# Shaping a minibinder to the strands of a FlgD/Vpr Ig-like domain

An arginine stands out at this site, a long, charged side chain on a strand that continues through proline, valines and leucine. It belongs to the target, a FlgD/Vpr Ig-like domain-containing protein from Rhodothermales. All structures and binding outcomes described here came from computation, and none was measured.

Target sequence: MTALEFTLSAAPALIRTRIFDAQGRLVRTLEEAGLAARQGRLIWDGRDDAGRALRIGLYVILLEAVDERGGTVEAFKRPVVLVRAFD

Starting binder, 92 residues: DRIIELLEKAFGEIDDPYGAFKVKPRYFREGGDLYIIVDMDFLEKNADFIRRFRDELEREIEEEEEEDEVLLNLLRVVNQFLDAVEEYRRRQ

Predicted starting complex, target first:
């Protein structure tokens, strides 16, 4: 099962993947500077950097391909919702 | 996982590609609850279908004398999807 699938226009590249809440606050860093092939996958488990489950609501997943100086070469932005079903 | 099966059955015909970066539905459990992560462009694009599905689900629940916890939980999830669509559109 995959949650985040990407295809880069130029590879290999360094990627940075961060997740922000609806107020624009950074809640999770999935990948800070990982080498990635042209296609790849990342998993977000709905948790913040402290490992706590985040509140239900809207979030933005930002995946950036970065150059050696940290500049963004390309970026993908996906708004998502985290919801809950009671068990 | 009946809720996951019902969601995938309902959404299976509307799982379109989203270009170079996709977010497929993601399921995880915490504290006995099932959490679901879904792409908002997908939900917003298909909001009319989801609203009709909610209406049919409500009718099915009303027609049953027996309470069905799975259908009630599915309705709660679908209502959260629709609430999220309204909030997402408001932020646009």
């Amino acid at each position: 099962m995959t949650a985040l699938e990407f295809t880069l226009s130029a590879a290999p590249a360094l990627i940075r993947t961060r997740i922000f809440d609806a107020q624009g606050r950074l809640v999770r860093t999935l990948e800070e500077a990982g080498l990635a092939a042209r296609q790849g996958r990342l998993i977000w488990d709905g948790r913040d950097d402290a490992g706590r489950a985040l509140r239900i609501g809207l979030y933005v997943i930002l995946l950036e391909a970065v150059d050696e100086r940290g500049g963004t070469v390309e970026a993908f932005k996906r708004p998502v919702v985290l919801v809950r079903a009671f068990d | 996982d009946r809720i996951i099966e019902l969601l995938e059955k309902a959404f299976g015909e509307i799982d379109d590609p989203y270009g170079a970066f996709k977010v497929k539905p993601r399921y995880f459990r915490e504290g006995g609850d099932l959490y679901i992560i879904v792409d908002m462009d997908f939900l917003e694009k298909n909001a009319d279908f989801i609203r009709r599905f909610r209406d049919e689900l409500e009718r099915e629940i009303e027609e049953e004398e027996e309470e069905d916890e799975v259908l009630l939980n599915l309705l709660r999830v679908v209502n959260q999807f629709l609430d999220a669509v309204e909030e997402y559109r408001r932020r646009q």

That arginine, target R78, began in salt bridges with binder D39 and D41. The binder's first strand paired with the target's N-terminal segment, its third strand paired with target V81 to A85, and its last helix lay alongside. Each mutant was compared with the template, the best design at that point.

## Y35E, D39N, L43M and F81L

This mutant gave a large predicted loss. Binder E35 formed a salt bridge with target R84 but gave up the tyrosine's contact with L82, while the neutral N39 could not keep the salt bridge to target R78. Binder L81 still met target V83, and M43 made no lasting contact. The new charge pair may have been poor compensation for what was removed, and the starting design remained the template.

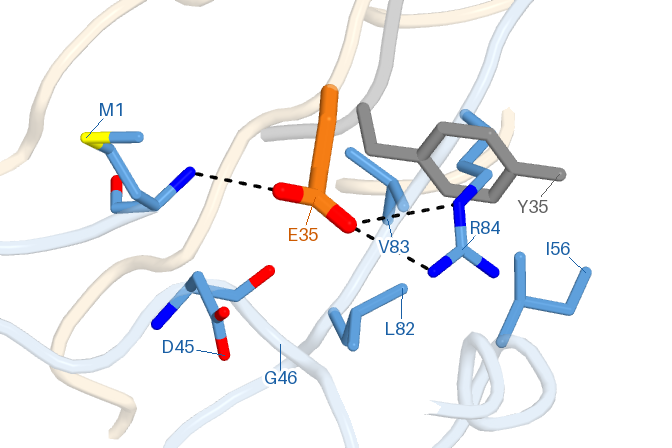
Y35E near target L82 and R84, with the old side chain gray, the new one orange and target residues blue. Throughout, dashed lines are the polar contacts of just the one model drawn; a bond that most other predictions lack is treated as absent in the text.

## E30H and Y35T

These changes produced a predicted gain and were carried forward. Binder H30 replaced a salt bridge to target R47 with a hydrogen bond. Binder T35 kept contact with target L82 and hydrogen-bonded to R84, while binder G32 gained a backbone hydrogen bond to target D87. Threonine favors strands and offers both a methyl and a hydroxyl, which plausibly suited this mixed surface, although H30 may have contributed too.

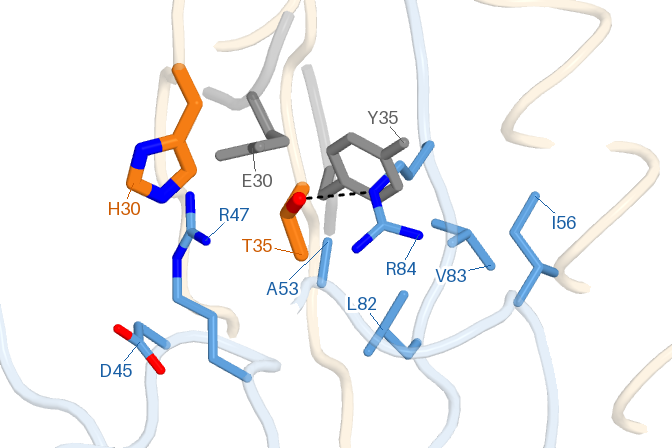
Y35T and E30H with target R47, L82 and R84.

## A20P, K22V, M40I and Y88W

A predicted gain made this mutant the new template. Binder P20 and V22 preserved backbone hydrogen bonds to target T7 and E5, and binder K24 gained a salt bridge to E5. Binder I40 retained the methionine's contacts with target L58 and P79 to V81, and W88 still lay against P79. With the contacts so similar, the benefit may have come from less flexible residues steadying the bound shape.

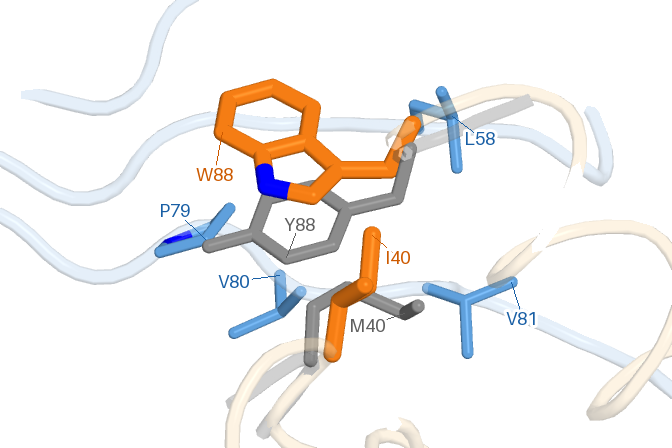
M40I and Y88W beside target L58, P79, V80 and V81.

## G32K, T35Q, I36V and W88R

The result was a predicted loss, so the template was kept. Binder K32 lost the glycine's backbone bond to target D87, and R88 only grazed target P79, where the aromatic ring had rested. Binder Q35 and V36 preserved their predecessors' contacts, with Q35 adding a hydrogen bond to the backbone of target D45. Positions 32 and 88 were therefore the likelier sources of the loss.

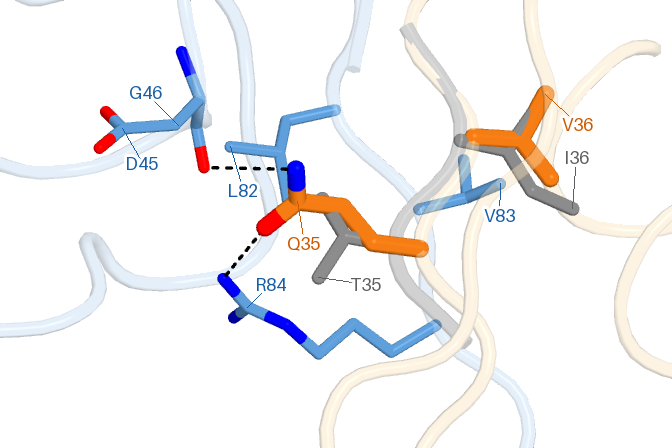
T35Q and I36V with target D45, L82, V83 and R84.

## V22I, K24Q, I36M and V77T

A large predicted loss ruled out this combination. Binder Q24 lacked the charge for a salt bridge with target E5, and M36 kept its backbone bond to target V83 but lost the side-chain contact. Binder I22 and T77 altered little directly, though G32 lost its bond to target D87. Flexible methionine may have supported the strand less well than branched isoleucine.

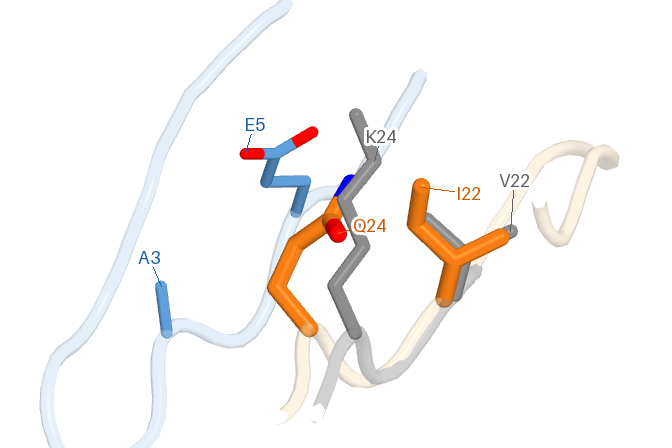
K24Q and V22I near target A3 and E5.

## D1R, F81L, A84I and E87L

Together these changes brought a large predicted loss and were discarded. Binder R1 removed a like-charge approach to target D87, while binder L87 lost the glutamate's contact with target L58. Binder L81 and I84 still touched target V83 and V81, respectively. The contacts did not explain so large an effect; altered packing of the binder's helix was one possibility.

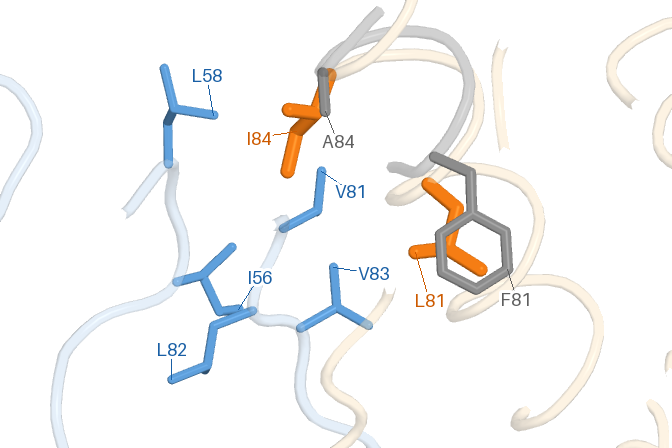
A84I and F81L beside target L58, V81 and V83.

## V23S, T35S, I37E and D41R

The template stayed in place after a large predicted loss for this mutant. Binder S23 lost contact with target L4 and V80, and S35, lacking threonine's methyl, no longer reached L82. Binder E37 put a charge against the nonpolar W44 and V80 of the target, and R41 removed a salt bridge to target R78. Any of these could have been costly.

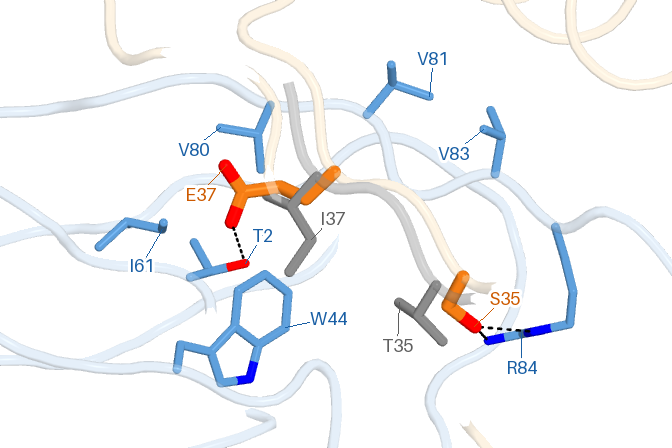
I37E and T35S with target W44, V80 and R84.

## G32R and D39F

This pair led to a predicted loss and was not retained. Binder R32 kept the backbone bond to target D87. Binder F39 traded the salt bridge with target R78 for contact with L4 and V80, while binder V23 lost its hold on all three. The ring seemed to displace an existing hydrophobic contact at the price of a charge pair.

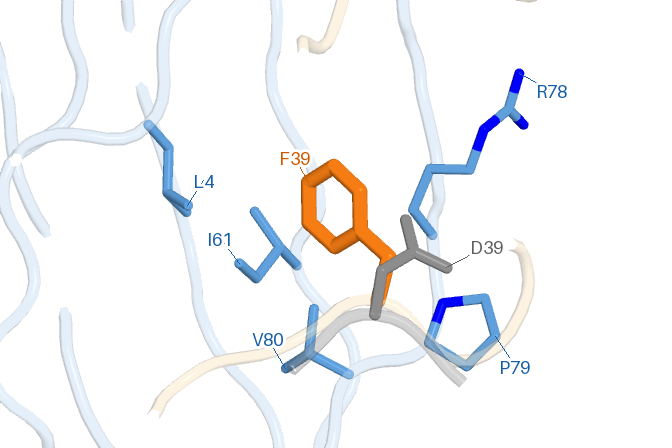
D39F among target L4, R78 and V80.

## R26Y, I36Y, I37K and N73V

The predicted loss was large, and the mutant, which could not be placed reliably on the target, was dropped. In the template, binder R26 had engaged the target's N-terminus, I36 had met V83, I37 had met W44 and V80, and N73 had hydrogen-bonded to the F86 backbone. A bulky ring and a charge in the paired strand were plausible causes, but no new contacts could be read.

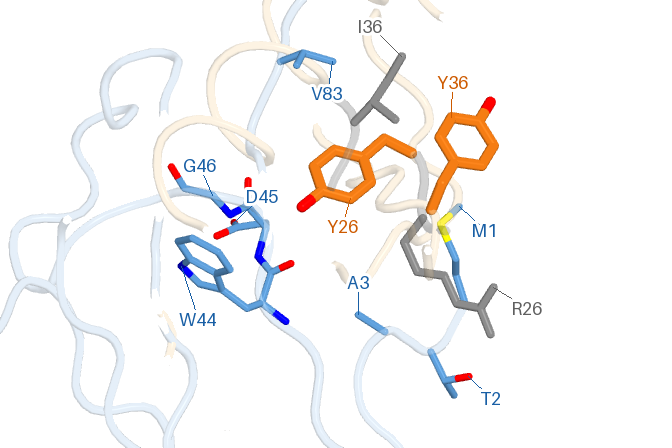
R26Y and I36Y laid onto the template's pose, near target T2, A3 and V83.

## R26Q, D33S, D41E and W88Y

This mutant achieved a predicted gain and became the template. Binder Q26 stayed against target T2 and A3 without the arginine's hydrogen bonds or its salt bridge to E5. Binder S33 still touched target F86, E41 kept the salt bridge to R78, and Y88 kept a ring against P79. Elsewhere, binder F21 reached target K77, and Q80 regained a hydrogen bond to the R84 backbone. These modest shifts did not single out a cause.

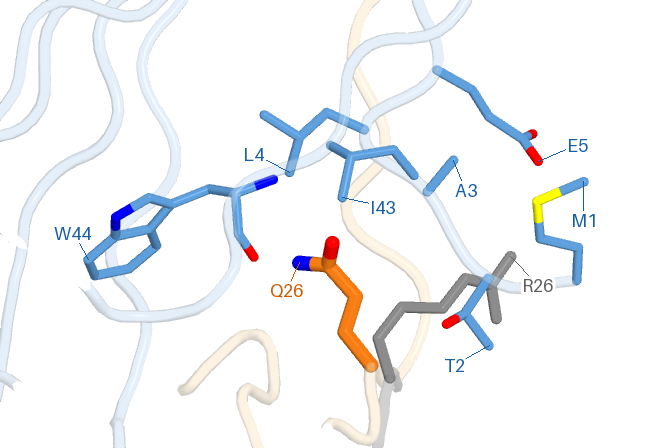
R26Q beside target T2, A3 and E5.

## D39F and N73H

Here there was a large predicted loss, and neither change was kept. Binder H73 preserved the hydrogen bond to target F86 and added side-chain contact. Binder F39 lay against target L4, R78 and V80 without a salt bridge, and binder F21 lost contact with target I61 and K77. The recurrence of D39F in a losing mutant pointed toward that change, though it was never tested alone.

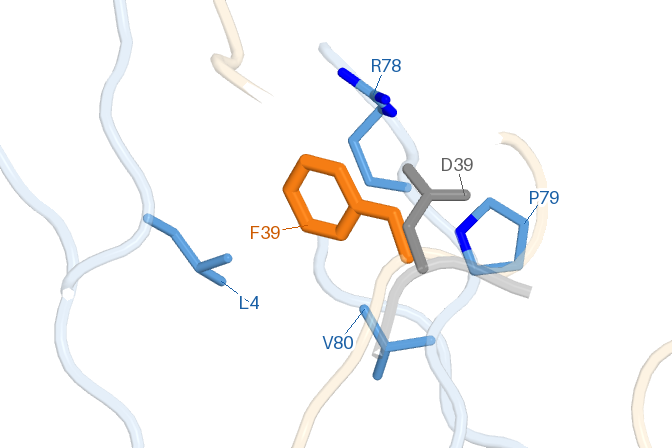
D39F with target L4, R78, P79 and V80.

## F28I and R29N

Predicted binding was essentially unchanged, and the template was retained. Binder I28 kept contact with target D45 but not I43 or W44. The salt bridge from binder position 29 to target D87 disappeared, as did the backbone bond from G32. These interactions appeared dispensable, unless small gains by binder H30 and S33 offset them.

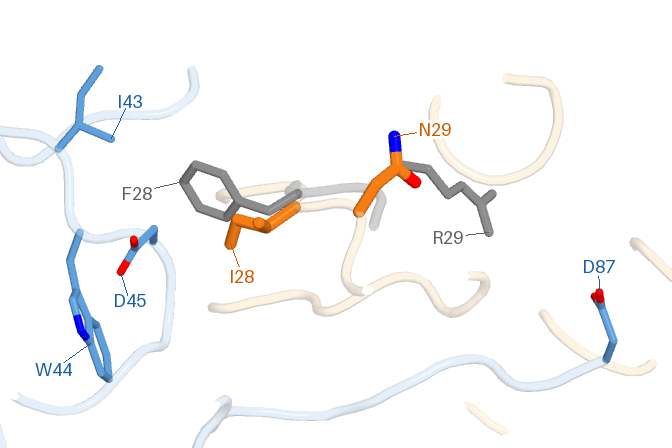
F28I and R29N with target I43, W44, D45 and D87.

## S33R and Q80Y

With neither a clear predicted gain nor a loss, this mutant did not replace the template. Binder R33 added contact with target R84 but brought its positive charge close to both R47 and R84. Binder Y80 stayed against target V83 and lost the hydrogen bond to the R84 backbone. Added packing may have balanced the polar costs.

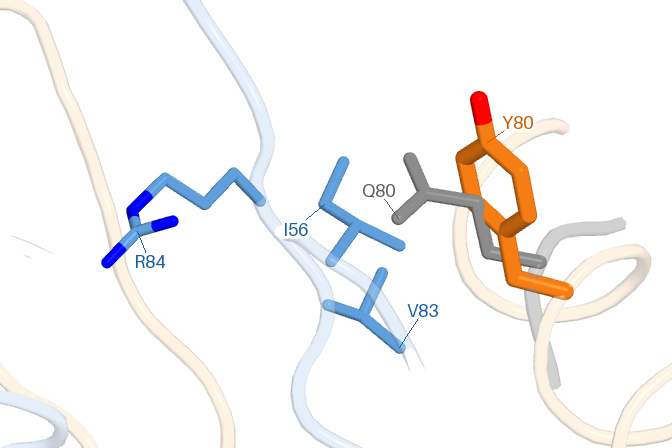
Q80Y beside target I56, V83 and R84.

## I36V and D39P

These two changes were set aside after a predicted loss. Binder V36 maintained its contacts with target V83, whereas P39 lost the salt bridge to R78, and binder V23 and I40 both lost contact with target V80. Proline may have distorted the strand end, but the missing negative charge was the feature shared by every replacement of D39.

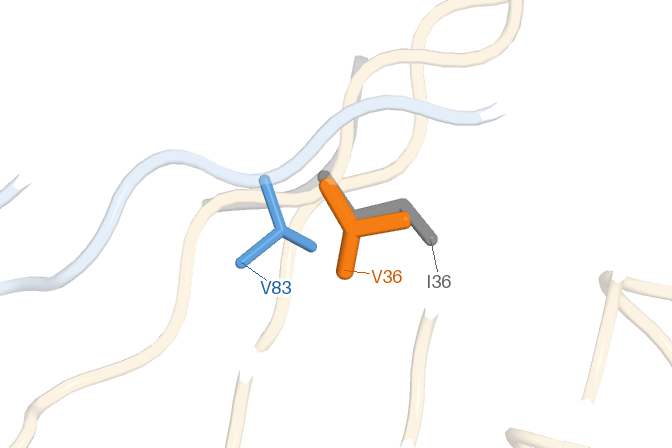
I36V against target V83.

## F21I, I40A, L43E and F81D

A large predicted loss, with no dependable model of the complex, left the template standing. Binder F21 had nestled among target F6, I61, L63 and F76, I40 had covered L58 and P79 to V81, and F81 had met V83. Binder L43 had only brushed target V81. Shrinking two hydrophobic residues and charging two others probably undermined the interface, the binder's fold, or both.

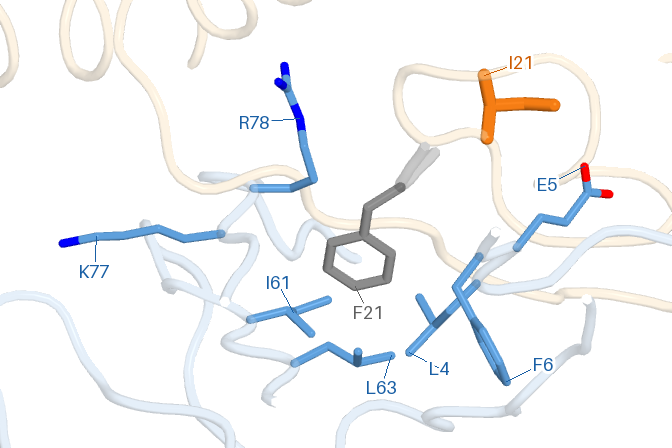
F21I laid onto the template's pose, among target F6, I61, L63 and R78.

## F28N and I37F

The outcome was a predicted loss, and the mutant was not adopted. Binder N28 made only glancing contact with target W44 and D45. Binder F37 kept contact with target W44 and L82 but exchanged V80 for G46. Since F28I had been tolerated alongside R29N, the loss may have reflected either a polar residue at 28 or a poorly fitting ring at 37.

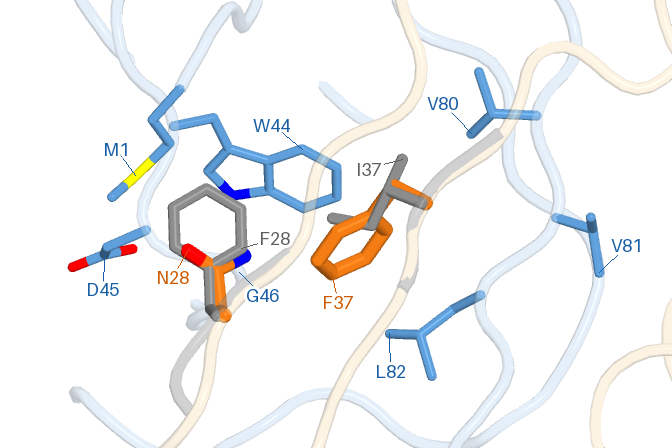
I37F and F28N with target W44, D45, G46, V80 and L82.

## The resulting design

The best design carried A20P, K22V, R26Q, E30H, D33S, Y35T, M40I, D41E and Y88 restored after its interval as tryptophan. It showed a large predicted gain over the start, with a confidently modelled interface.

Final sequence: DRIIELLEKAFGEIDDPYGPFVVKPQYFRHGGSLTIIVDIEFLEKNADFIRRFRDELEREIEEEEEEDEVLLNLLRVVNQFLDAVEEYRRRQ

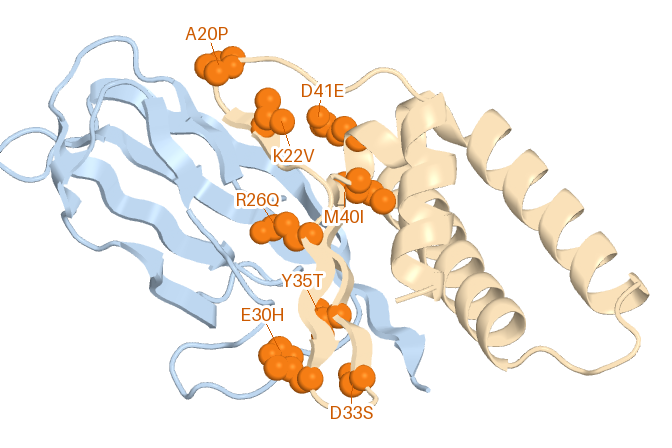
The final complex, with the target pale blue, the binder pale orange and side chains that differ from the start as orange spheres.

## What this target wants from a binder

The predictions favored backbone pairing along two stretches: binder positions 20 to 24 with target A3 to T7, and positions 34 to 40 with target P79 to A85. Hydrophobic side chains supported this pairing, notably binder F21 among target F6, I61, L63 and F76, and the branched V23, I36, I37 and I40 around target V80 and V83. From the binder's helix, phenylalanine at 81 against target V83 and an aromatic ring at 88 against P79 were favored.

Among polar residues, the predictions favored acidic side chains at binder 39 and 41 for target R78, and threonine at 35 between target L82 and R84. Binder positions 26, 29, 33 and 80 appeared more permissive.

Predicted losses accompanied every replacement tried for binder D39, I36, I37 or F81, as well as smaller side chains at 21, 23 or 40. Those changes, and especially new charges on the hydrophobic contacts, are the ones the predictions suggest avoiding. Because changes always came in groups, each preference remains an inference.